The target is a DUF2383 domain-containing protein from Oceanospirillaceae.

Target sequence: MKNFETVADLVNNAIAVHREAASLYRDLDQRSEDARARLVLEYLIKHEQQMETGVKNRLRAGTPGMLATYIQYTFEDAPNAFMAALAKEFPKPNADQVCEIALRVDGYLVDLFEGARQEIDAAHAIEYLDDLLQLESLERRKLTQTLNSLHDI

Starting binder: MSELEREALEQLDEAAAEFVAEVASVFRRFGPGPDSRSILKFIAIFRTPFVMDVERVVEDYERRRRR

The predicted pose of the binder on its target:
């Protein structure tokens, strides 16, 4: 369970989630014996690093007053516990399992942001979070289409 | 060259570099093996994120320059 008091807390958590996802994929890449899975994992590592950078840039662009905007949001799964459970469930994933892991990680992030967005009434904070959610959604679409292309081979 | 054009070219260079790295990764994984057609299929998959990145950069550039 994770509590968020400000917009900054939520954004820093998103940065941490992308960093933790990249770490999960690196760990799985070291343990996987499936060449197709390792190819997908290398793509996912780069994808999560790009997302971490993108969210960091959005944090740096936020004004102090907007980032200090108060929210009261509790999320059931802490990022590190969520990632640890995935690693335990899939210790040596094949390519299809890697794709499933990636979609679950992406769903966790979308659920986090959508839940938090619903708890905010301040217009400037809503606008900021909508821009972040748009970033995450655009990258989710790119990931999904890329992973779907893998199923065609 | 305008600042807007420079930003677009930098983003396109980044997208191209990512595509090249993905192609190299496919070749590393499958190049020593017996099936070169699998290499081409995997390379074609990484066209998808590259094209989506290029489309986004071009659309963003066109939208911004029309102001």
């Amino acid at each position: 369970m994770k509590n968020f008091e400000t917009v900054a807390d939520l954004v820093n958590n998103a940065i941490a989630v992308h960093r933790e996802a990249a770490s999960l994929y690196r760990d799985l890449d070291q343990r996987s014996e499936d060449a197709r899975a390792r190819l997908v994992l290398e793509y996912l590592i780069k994808h999560e690093q790009q997302m971490e950078t993108g969210v960091k840039n959005r944090l740096r662009a936020g004004t102090p007053g907007m980032l200090a905007t108060y929210i009261q949001y509790t999320f059931e799964d802490a990022p590190n516990a969520f990632m640890a459970a995935l690693a335990k469930e899939f210790p040596k994933p094949n390519a299809d399992q890697v794709c499933e892991i990636a979609l679950r990680v992406d769903g966790y992030l979308v659920d986090l942001f959508e839940g938090a967005r619903q708890e905010i009434d301040a217009a400037h904070a809503i606008e900021y979070l909508d821009d972040l959610l748009q970033l995450e959604s655009l990258e989710r679409r790119k990931l999904t289409q890329t992973l779907n292309s893998l199923h065609d081979i | 060259m305008s600042e807007l054009e420079r930003e677009a070219l930098e983003q396109l260079d980044e997208a191209a570099a990512e595509f090249v790295a993905e192609v190299a990764s496919v070749f590393r994984r499958f190049g020593p093996g017996p099936d070169s057609r699998s290499i081409l299929k995997f390379i074609a998959i990484f066209r998808t994120p590259f094209v989506m990145d290029v489309e986004r950069v071009v659309e963003d550039y066109e939208r911004r320059r029309r102001r």

Every structure and outcome here is a model's prediction, not a laboratory measurement.

## Mutant 1: position 42

The starting binder is the first template, and the model cannot place it reliably on the target, so Phe42 in its second helix has no assignable contacts. What does p.Phe42Val do?

Result: The mutant is predicted to bind worse, and the template stays. Its placement is also uncertain, so contacts cannot explain the decline.

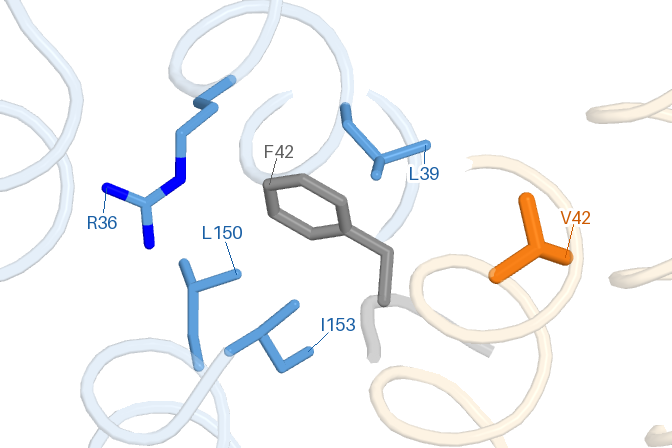
The p.Phe42Val replacement, with the old side chain in gray, the new one in orange, and target Arg36, Leu39, Leu150 and Ile153 in blue. Only one of the repeated predictions is pictured each time, with dashes for its possible hydrogen bonds; the description keeps to bonds found in a majority of the models.

## Mutant 2: position 38

Binder Ser38, also in helix 2, likewise has no defined partners. Does adding a negative charge with p.Ser38Glu matter?

Result: Predicted binding is about the same, and Ser38 stays. The binder still has no convincing position on the target.

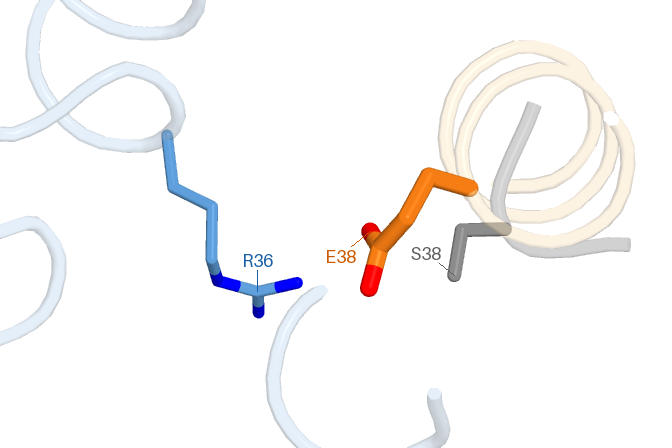
The p.Ser38Glu replacement with target Arg36.

## Mutant 3: positions 18 and 22

Binder Glu18 and Glu22 lie a turn apart in helix 1, with no reliable contacts. What follows from shortening both with p.Glu18Ser + p.Glu22Asp?

Result: The mutant comes out ahead in the prediction and becomes the template. The binder now takes a definite position, with its Ser18 hydrogen bonding to target Lys46 and Gln50. Its Asp22 rests against target Tyr43 and forms a salt bridge with target Lys46. Shorter polar side chains may let the helix approach more closely, though neither replacement can be credited alone.

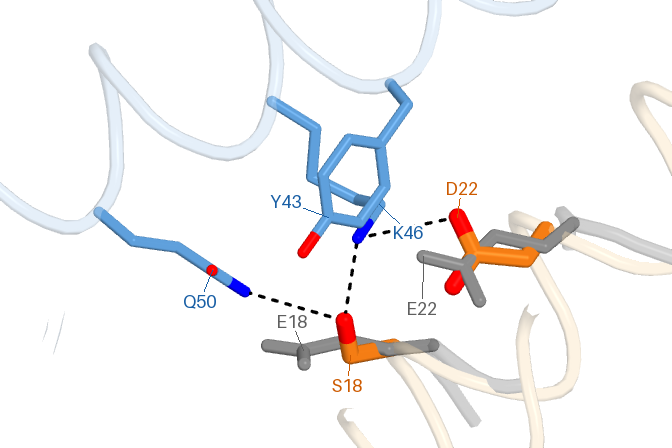
The p.Glu18Ser + p.Glu22Asp replacements with target Tyr43, Lys46 and Gln50.

## Mutant 4: position 29

Binder Arg29, in helix 1, forms salt bridges with target Asp29 and Glu42. It also lies against target Leu39 and the similarly charged Arg38. How does p.Arg29Tyr fare?

Result: Predicted binding is stronger, and Tyr29 joins the template. It packs against target Arg38, Leu39 and Glu42 and hydrogen bonds to that glutamate. Elsewhere, binder Asp53 gains contact with target Lys142. A neutral ring probably suits this patch of mixed charges, offering surface and a hydrogen bond without repelling the target's arginine.

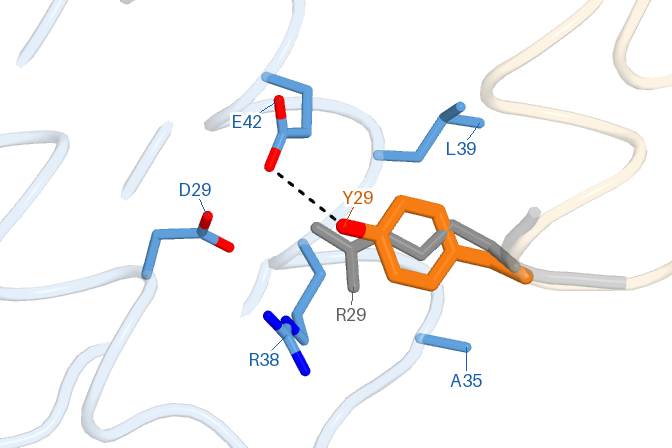
The p.Arg29Tyr replacement with target Asp29, Ala35, Arg38, Leu39 and Glu42.

## Mutant 5: position 29

Binder Tyr29 now touches target Arg38, Leu39 and Glu42. What happens when p.Tyr29Asp puts a short acidic side chain there?

Result: The mutant is far less likely to bind, by the model, so Tyr29 stays. The ring's packing and hydrogen bond vanish, leaving a negative charge near target Glu42. Binder Ala21 and Asp53 also stop packing against target Lys46 and Lys142, respectively. Lost surface and charge repulsion probably both contribute.

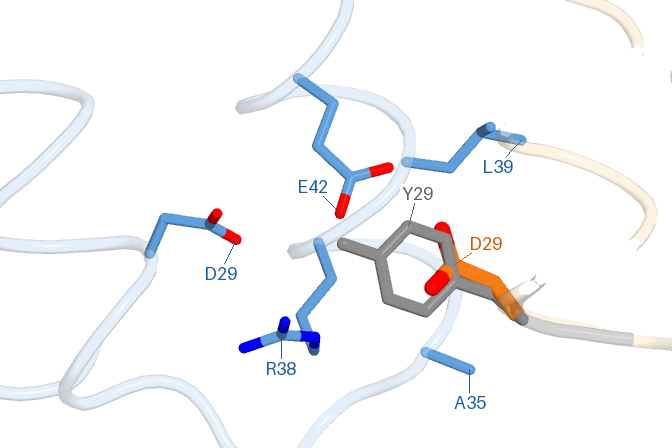
The p.Tyr29Asp replacement with target Asp29, Ala35, Arg38, Leu39 and Glu42.

## Mutant 6: positions 22, 42 and 53

Binder Asp22 pairs with target Lys46, and binder Phe42 lies against target Arg36, Leu39, Leu150 and Ile153. Binder Asp53, in helix 2, forms a salt bridge with target Lys142 while sitting near target Glu139. What is the effect of p.Asp22Thr + p.Phe42Met + p.Asp53Thr?

Result: The mutant is predicted to bind better, and all three replacements carry forward. Binder Thr22 only grazes target Leu39 and Tyr43, Met42 lightly brushes the phenylalanine's former partners, and Thr53 hydrogen bonds to target Lys142.

Binder Glu7 gains contact with target Asn57, as do binder Glu10 and Glu14 with target Thr53. Binder Ser18 loses its hydrogen bond to target Lys46, and binder Ile45 and Met52 lose packing against target Leu150 and Gln145, respectively. Removing a negative charge near target Glu139 may help, but the three effects cannot be separated.

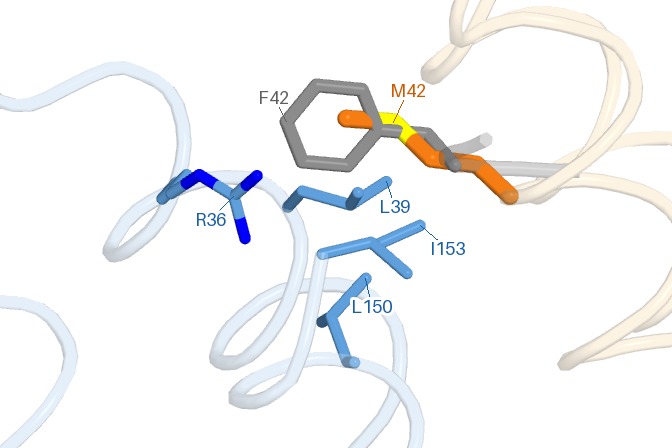
The p.Phe42Met replacement with target Arg36, Leu39, Leu150 and Ile153.

## Mutant 7: position 49

Binder Pro49 sits within helix 2, against target Lys142 and Thr146. How does p.Pro49Leu compare?

Result: It scores above the template in the prediction and takes its place. Binder Leu49 reaches target Tyr43, Leu143, Thr146 and Leu147. Binder Arg67 gains a salt bridge with target Asp131, although binder Arg64 now approaches the like charge of target Arg58. Binder Ser18, Tyr29 and Phe46 lose interactions with target Gln50, Leu39 and Thr146, respectively.

Proline cannot donate a backbone hydrogen bond, so replacing it may steady the helix while extending the side chain's reach.

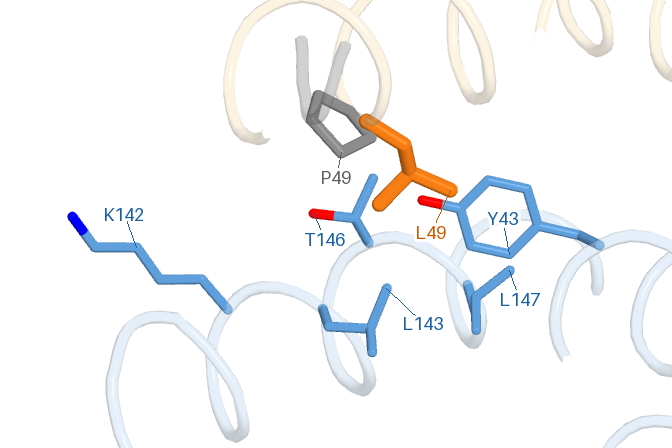
The p.Pro49Leu replacement with target Tyr43, Lys142, Leu143, Thr146 and Leu147.

## Mutant 8: position 32

Binder Pro32 lies in the loop between the helices and makes no lasting contact with the target. What does p.Pro32Ser change?

Result: The prediction is essentially level, and Pro32 stays. Serine also finds no steady partner, which may explain the tie, although binder Tyr29 regains contact with target Leu39.

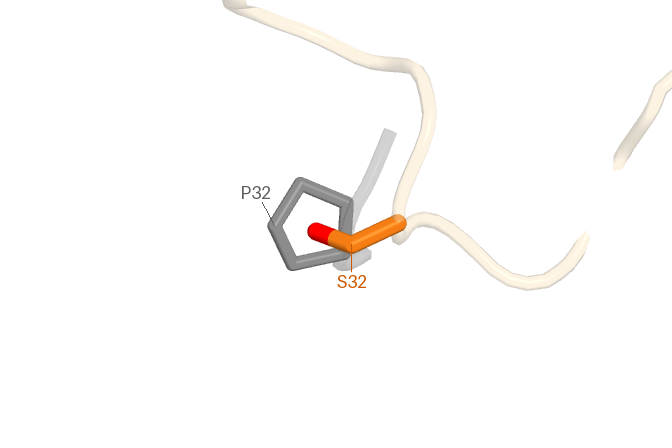
The p.Pro32Ser replacement, with no target residue near enough to draw.

## Mutant 9: positions 29 and 45

Binder Tyr29 touches target Ala35 and Arg38 and hydrogen bonds to target Glu42. Binder Ile45, in helix 2, rests on target Thr146, Ser149, Leu150 and Ile153. How does p.Tyr29Ala + p.Ile45Met fare?

Result: Predicted binding is far weaker, and neither replacement is kept. The model no longer settles on a placement. Losing the ring is a plausible cause, given mutant 5, but exchanging branched isoleucine for flexible methionine may also matter.

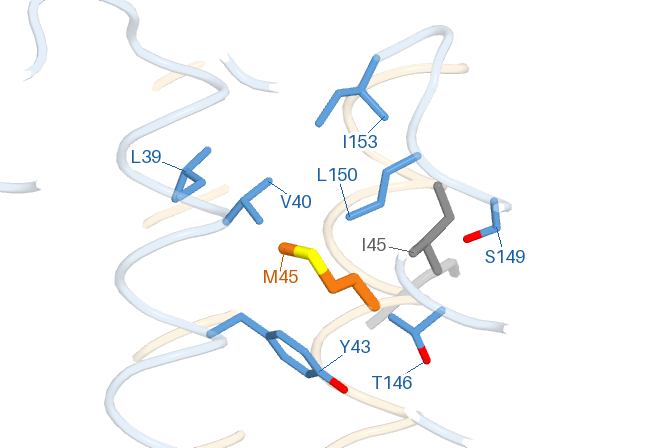
The p.Ile45Met replacement with target residues including Thr146, Ser149, Leu150 and Ile153.

## Mutant 10: positions 25, 32 and 42

Binder Ser25, in helix 1, hydrogen bonds to target Glu42. Binder Pro32 has no steady partner, while binder Met42 touches target Leu150 and Ile153. What comes of p.Ser25Ile + p.Pro32Ser + p.Met42Val?

Result: The mutant comes out far behind in the prediction, with no dependable docking position, and the template stays. The loop replacement is neutral alone, so suspicion falls on the other two. Isoleucine cannot make serine's side-chain hydrogen bond, and valine at binder position 42 is also unfavorable in mutant 1.

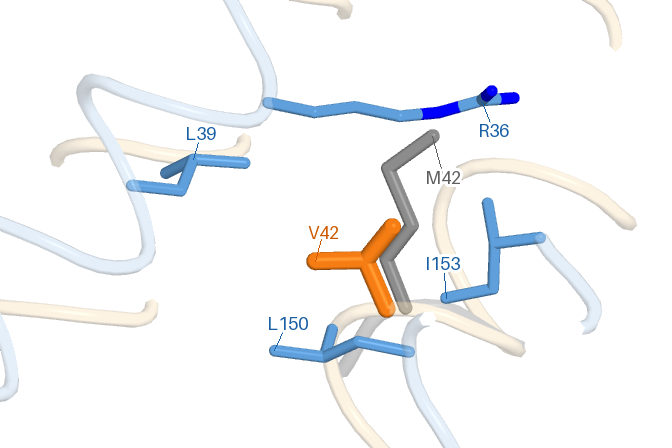
The p.Met42Val replacement with target Arg36, Leu39, Leu150 and Ile153.

## Mutant 11: position 49

Binder Leu49 lies against target Tyr43, Leu143, Thr146 and Leu147. What happens when p.Leu49Asn introduces a polar side chain of similar shape?

Result: The mutant is more likely to bind, by the model, and becomes the template. Binder Asn49 hydrogen bonds to target Tyr43 and Thr146, packing against both and against target Lys142. Binder Ser18 recovers its hydrogen bond to target Gln50, and binder Tyr29 and Phe30 gain contact with target Leu39.

Both leucine and asparagine avoid proline's backbone constraint and reach the target's tyrosine. The amide probably adds an advantage by pairing with the nearby hydroxyl groups.

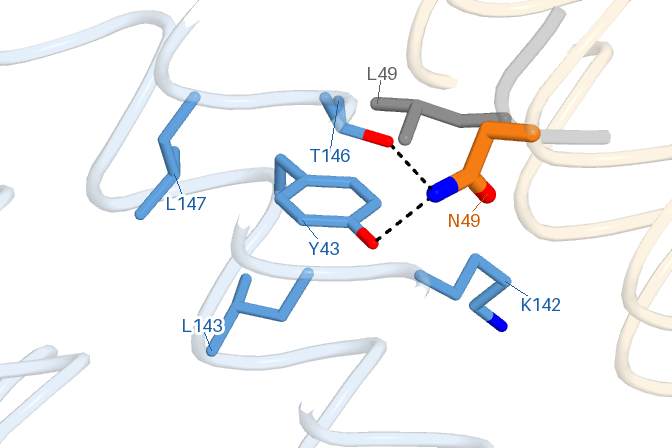
The p.Leu49Asn replacement with target Tyr43, Lys142, Leu143, Thr146 and Leu147.

## Mutant 12: position 32

Binder Pro32 still has no regular partner on the target. What does p.Pro32Ser do in this template?

Result: Predicted binding is about unchanged, so proline remains. Serine makes no lasting contact either, and binder Met42 loses its packing against target Ile153 at no evident cost.

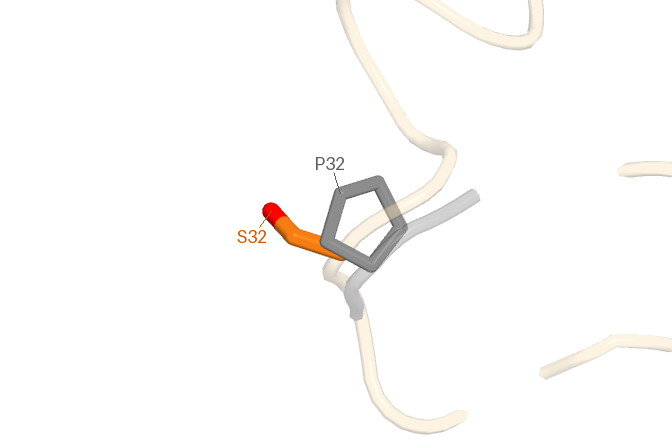
The p.Pro32Ser replacement, with no target residue within drawing range.

## Mutant 13: positions 14, 30 and 46

In helix 1, binder Glu14 hydrogen bonds to target Thr53, and binder Phe30 touches target Ala35, Arg36 and Leu39. In helix 2, binder Phe46 meets target Leu39, Tyr43, Thr146 and Leu150. How does p.Glu14Gln + p.Phe30Trp + p.Phe46Leu compare?

Result: The mutant is predicted to bind far worse and is dropped. Its position on the target becomes uncertain. Tryptophan may crowd its site, or leucine may leave a gap where a ring sat, but no single replacement can be blamed.

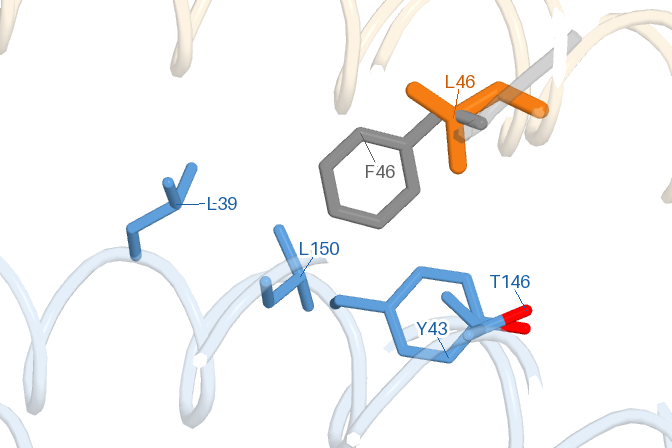
The p.Phe46Leu replacement with target Leu39, Tyr43, Thr146 and Leu150.

## Mutant 14: position 58

Binder Val58, in helix 2, has no consistent contact with the target. Does enlarging it with p.Val58Leu matter?

Result: The two designs roughly tie in the prediction, and Val58 stays. Leucine does not engage the target either, which probably explains the indifference.

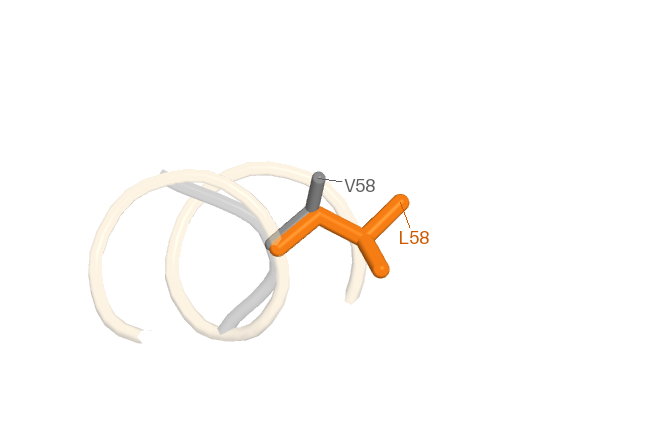
The p.Val58Leu replacement, with no target residue close enough to show.

## Mutant 15: positions 21 and 22

In helix 1, binder Ala21 rests against target Lys46, while binder Thr22 skims target Leu39 and Tyr43. What is the effect of p.Ala21Ile + p.Thr22Asp?

Result: The mutant scores far below the template in the prediction and is not kept. Binder Ile21 still touches target Lys46, and binder Asp22 forms a salt bridge with that lysine. Binder Arg28 gains another with target Glu42, but binder Glu7 and Glu10 lose their hold on the target's Thr53 and Asn57 patch. Extra bulk at position 21 may shift the helix, though this pair alone cannot establish that.

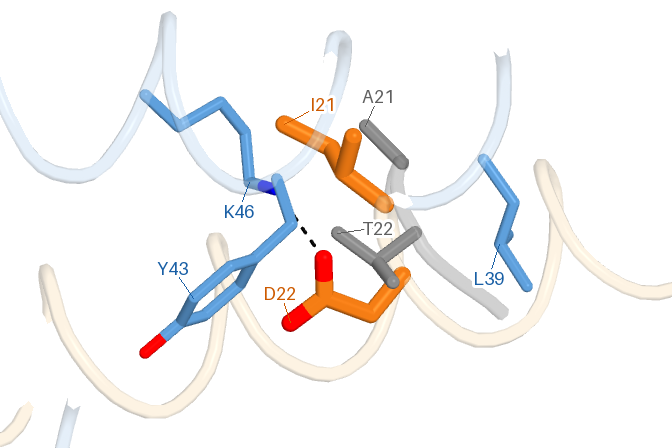
The p.Ala21Ile + p.Thr22Asp replacements with target Leu39, Tyr43 and Lys46.

## Mutant 16: position 26

Binder Val26, in helix 1, touches target Leu39. What follows from trimming it with p.Val26Ala?

Result: Predicted binding holds about steady, and the template keeps Val26. Alanine still reaches target Leu39, suggesting that a methyl group is enough here.

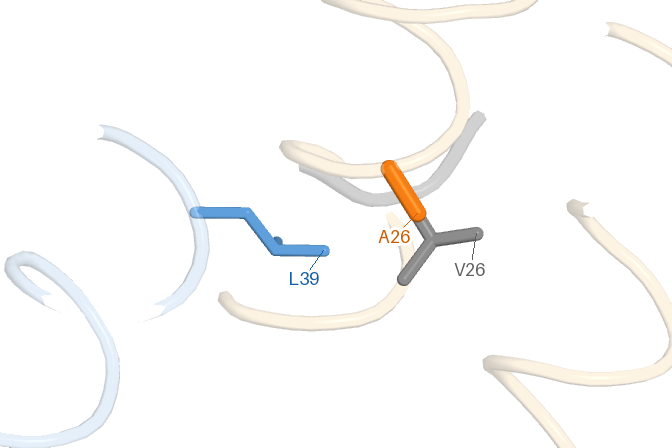
The p.Val26Ala replacement with target Leu39.

## Mutant 17: position 22

Binder Thr22 makes only glancing contact with target Leu39 and Tyr43. What does p.Thr22Asp do on its own?

Result: The mutant is about as likely to bind, by the model, and Thr22 stays. Binder Asp22 and Arg28 form salt bridges with target Lys46 and Glu42, respectively. Meanwhile, binder Glu10 loses target Thr53 and Asn57, and binder Phe46 loses target Thr146, so gains and losses may cancel. This points to Ile21, alone or combined with Asp22, as the likely cause of mutant 15's large decline.

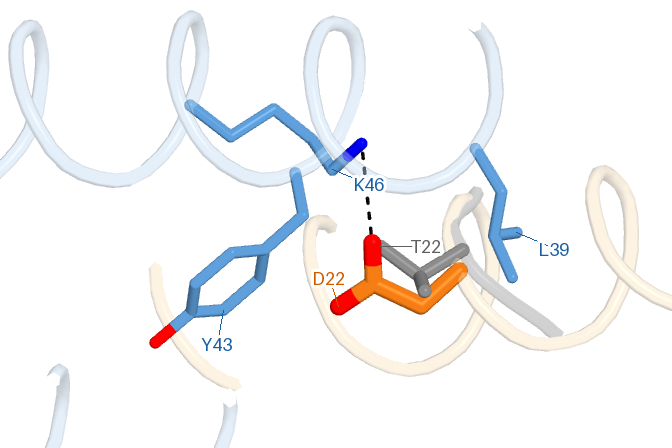
The p.Thr22Asp replacement with target Leu39, Tyr43 and Lys46.

## The final design

Mutant 11 is the overall best, carrying p.Glu18Ser + p.Glu22Thr + p.Arg29Tyr + p.Phe42Met + p.Pro49Asn + p.Asp53Thr relative to the start. It is predicted to bind far better than the starting binder, and its interface is modelled with confidence.

Final binder: MSELEREALEQLDEAAASFVATVASVFRYFGPGPDSRSILKMIAIFRTNFVMTVERVVEDYERRRRR

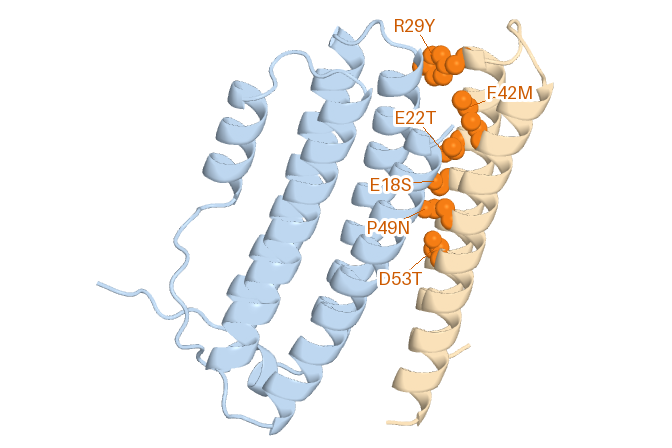
The whole final complex, with the target in pale blue, the binder in pale orange, and side chains that differ from the start as orange spheres.

## What this target wants from a binder

The clearest evidence concerns binder positions 29 and 49. At 29, the predictions favor tyrosine over arginine and especially aspartate, apparently because it covers target Arg38 and Leu39 while hydrogen bonding to target Glu42. At 49, they favor asparagine over leucine, and leucine over proline, consistent with a polar partner for target Tyr43 and Thr146.

Binder Phe30, Ile45 and Phe46 supply hydrophobic packing around target Leu39 and Leu150. Keeping them is prudent, although they are replaced only in combinations. Combined replacements also suggest small residues at binder positions 18, 21 and 25, facing target Gln50, Lys46 and Glu42, and a neutral hydrogen bonding residue at binder position 53. At the edges of the modelled interface, untested salt bridges link binder Glu3 and Asp60 to target arginines, and binder Arg56, Arg63 and Arg67 to acidic target residues.

The replacements tried alone at binder positions 22, 26, 32 and 58 make little difference. The predictions argue against aspartate at 29, proline at 49 and valine at 42, and less directly against bulky side chains at 21 and 25. An added salt bridge does not guarantee stronger predicted binding, so weigh each new contact against those lost elsewhere.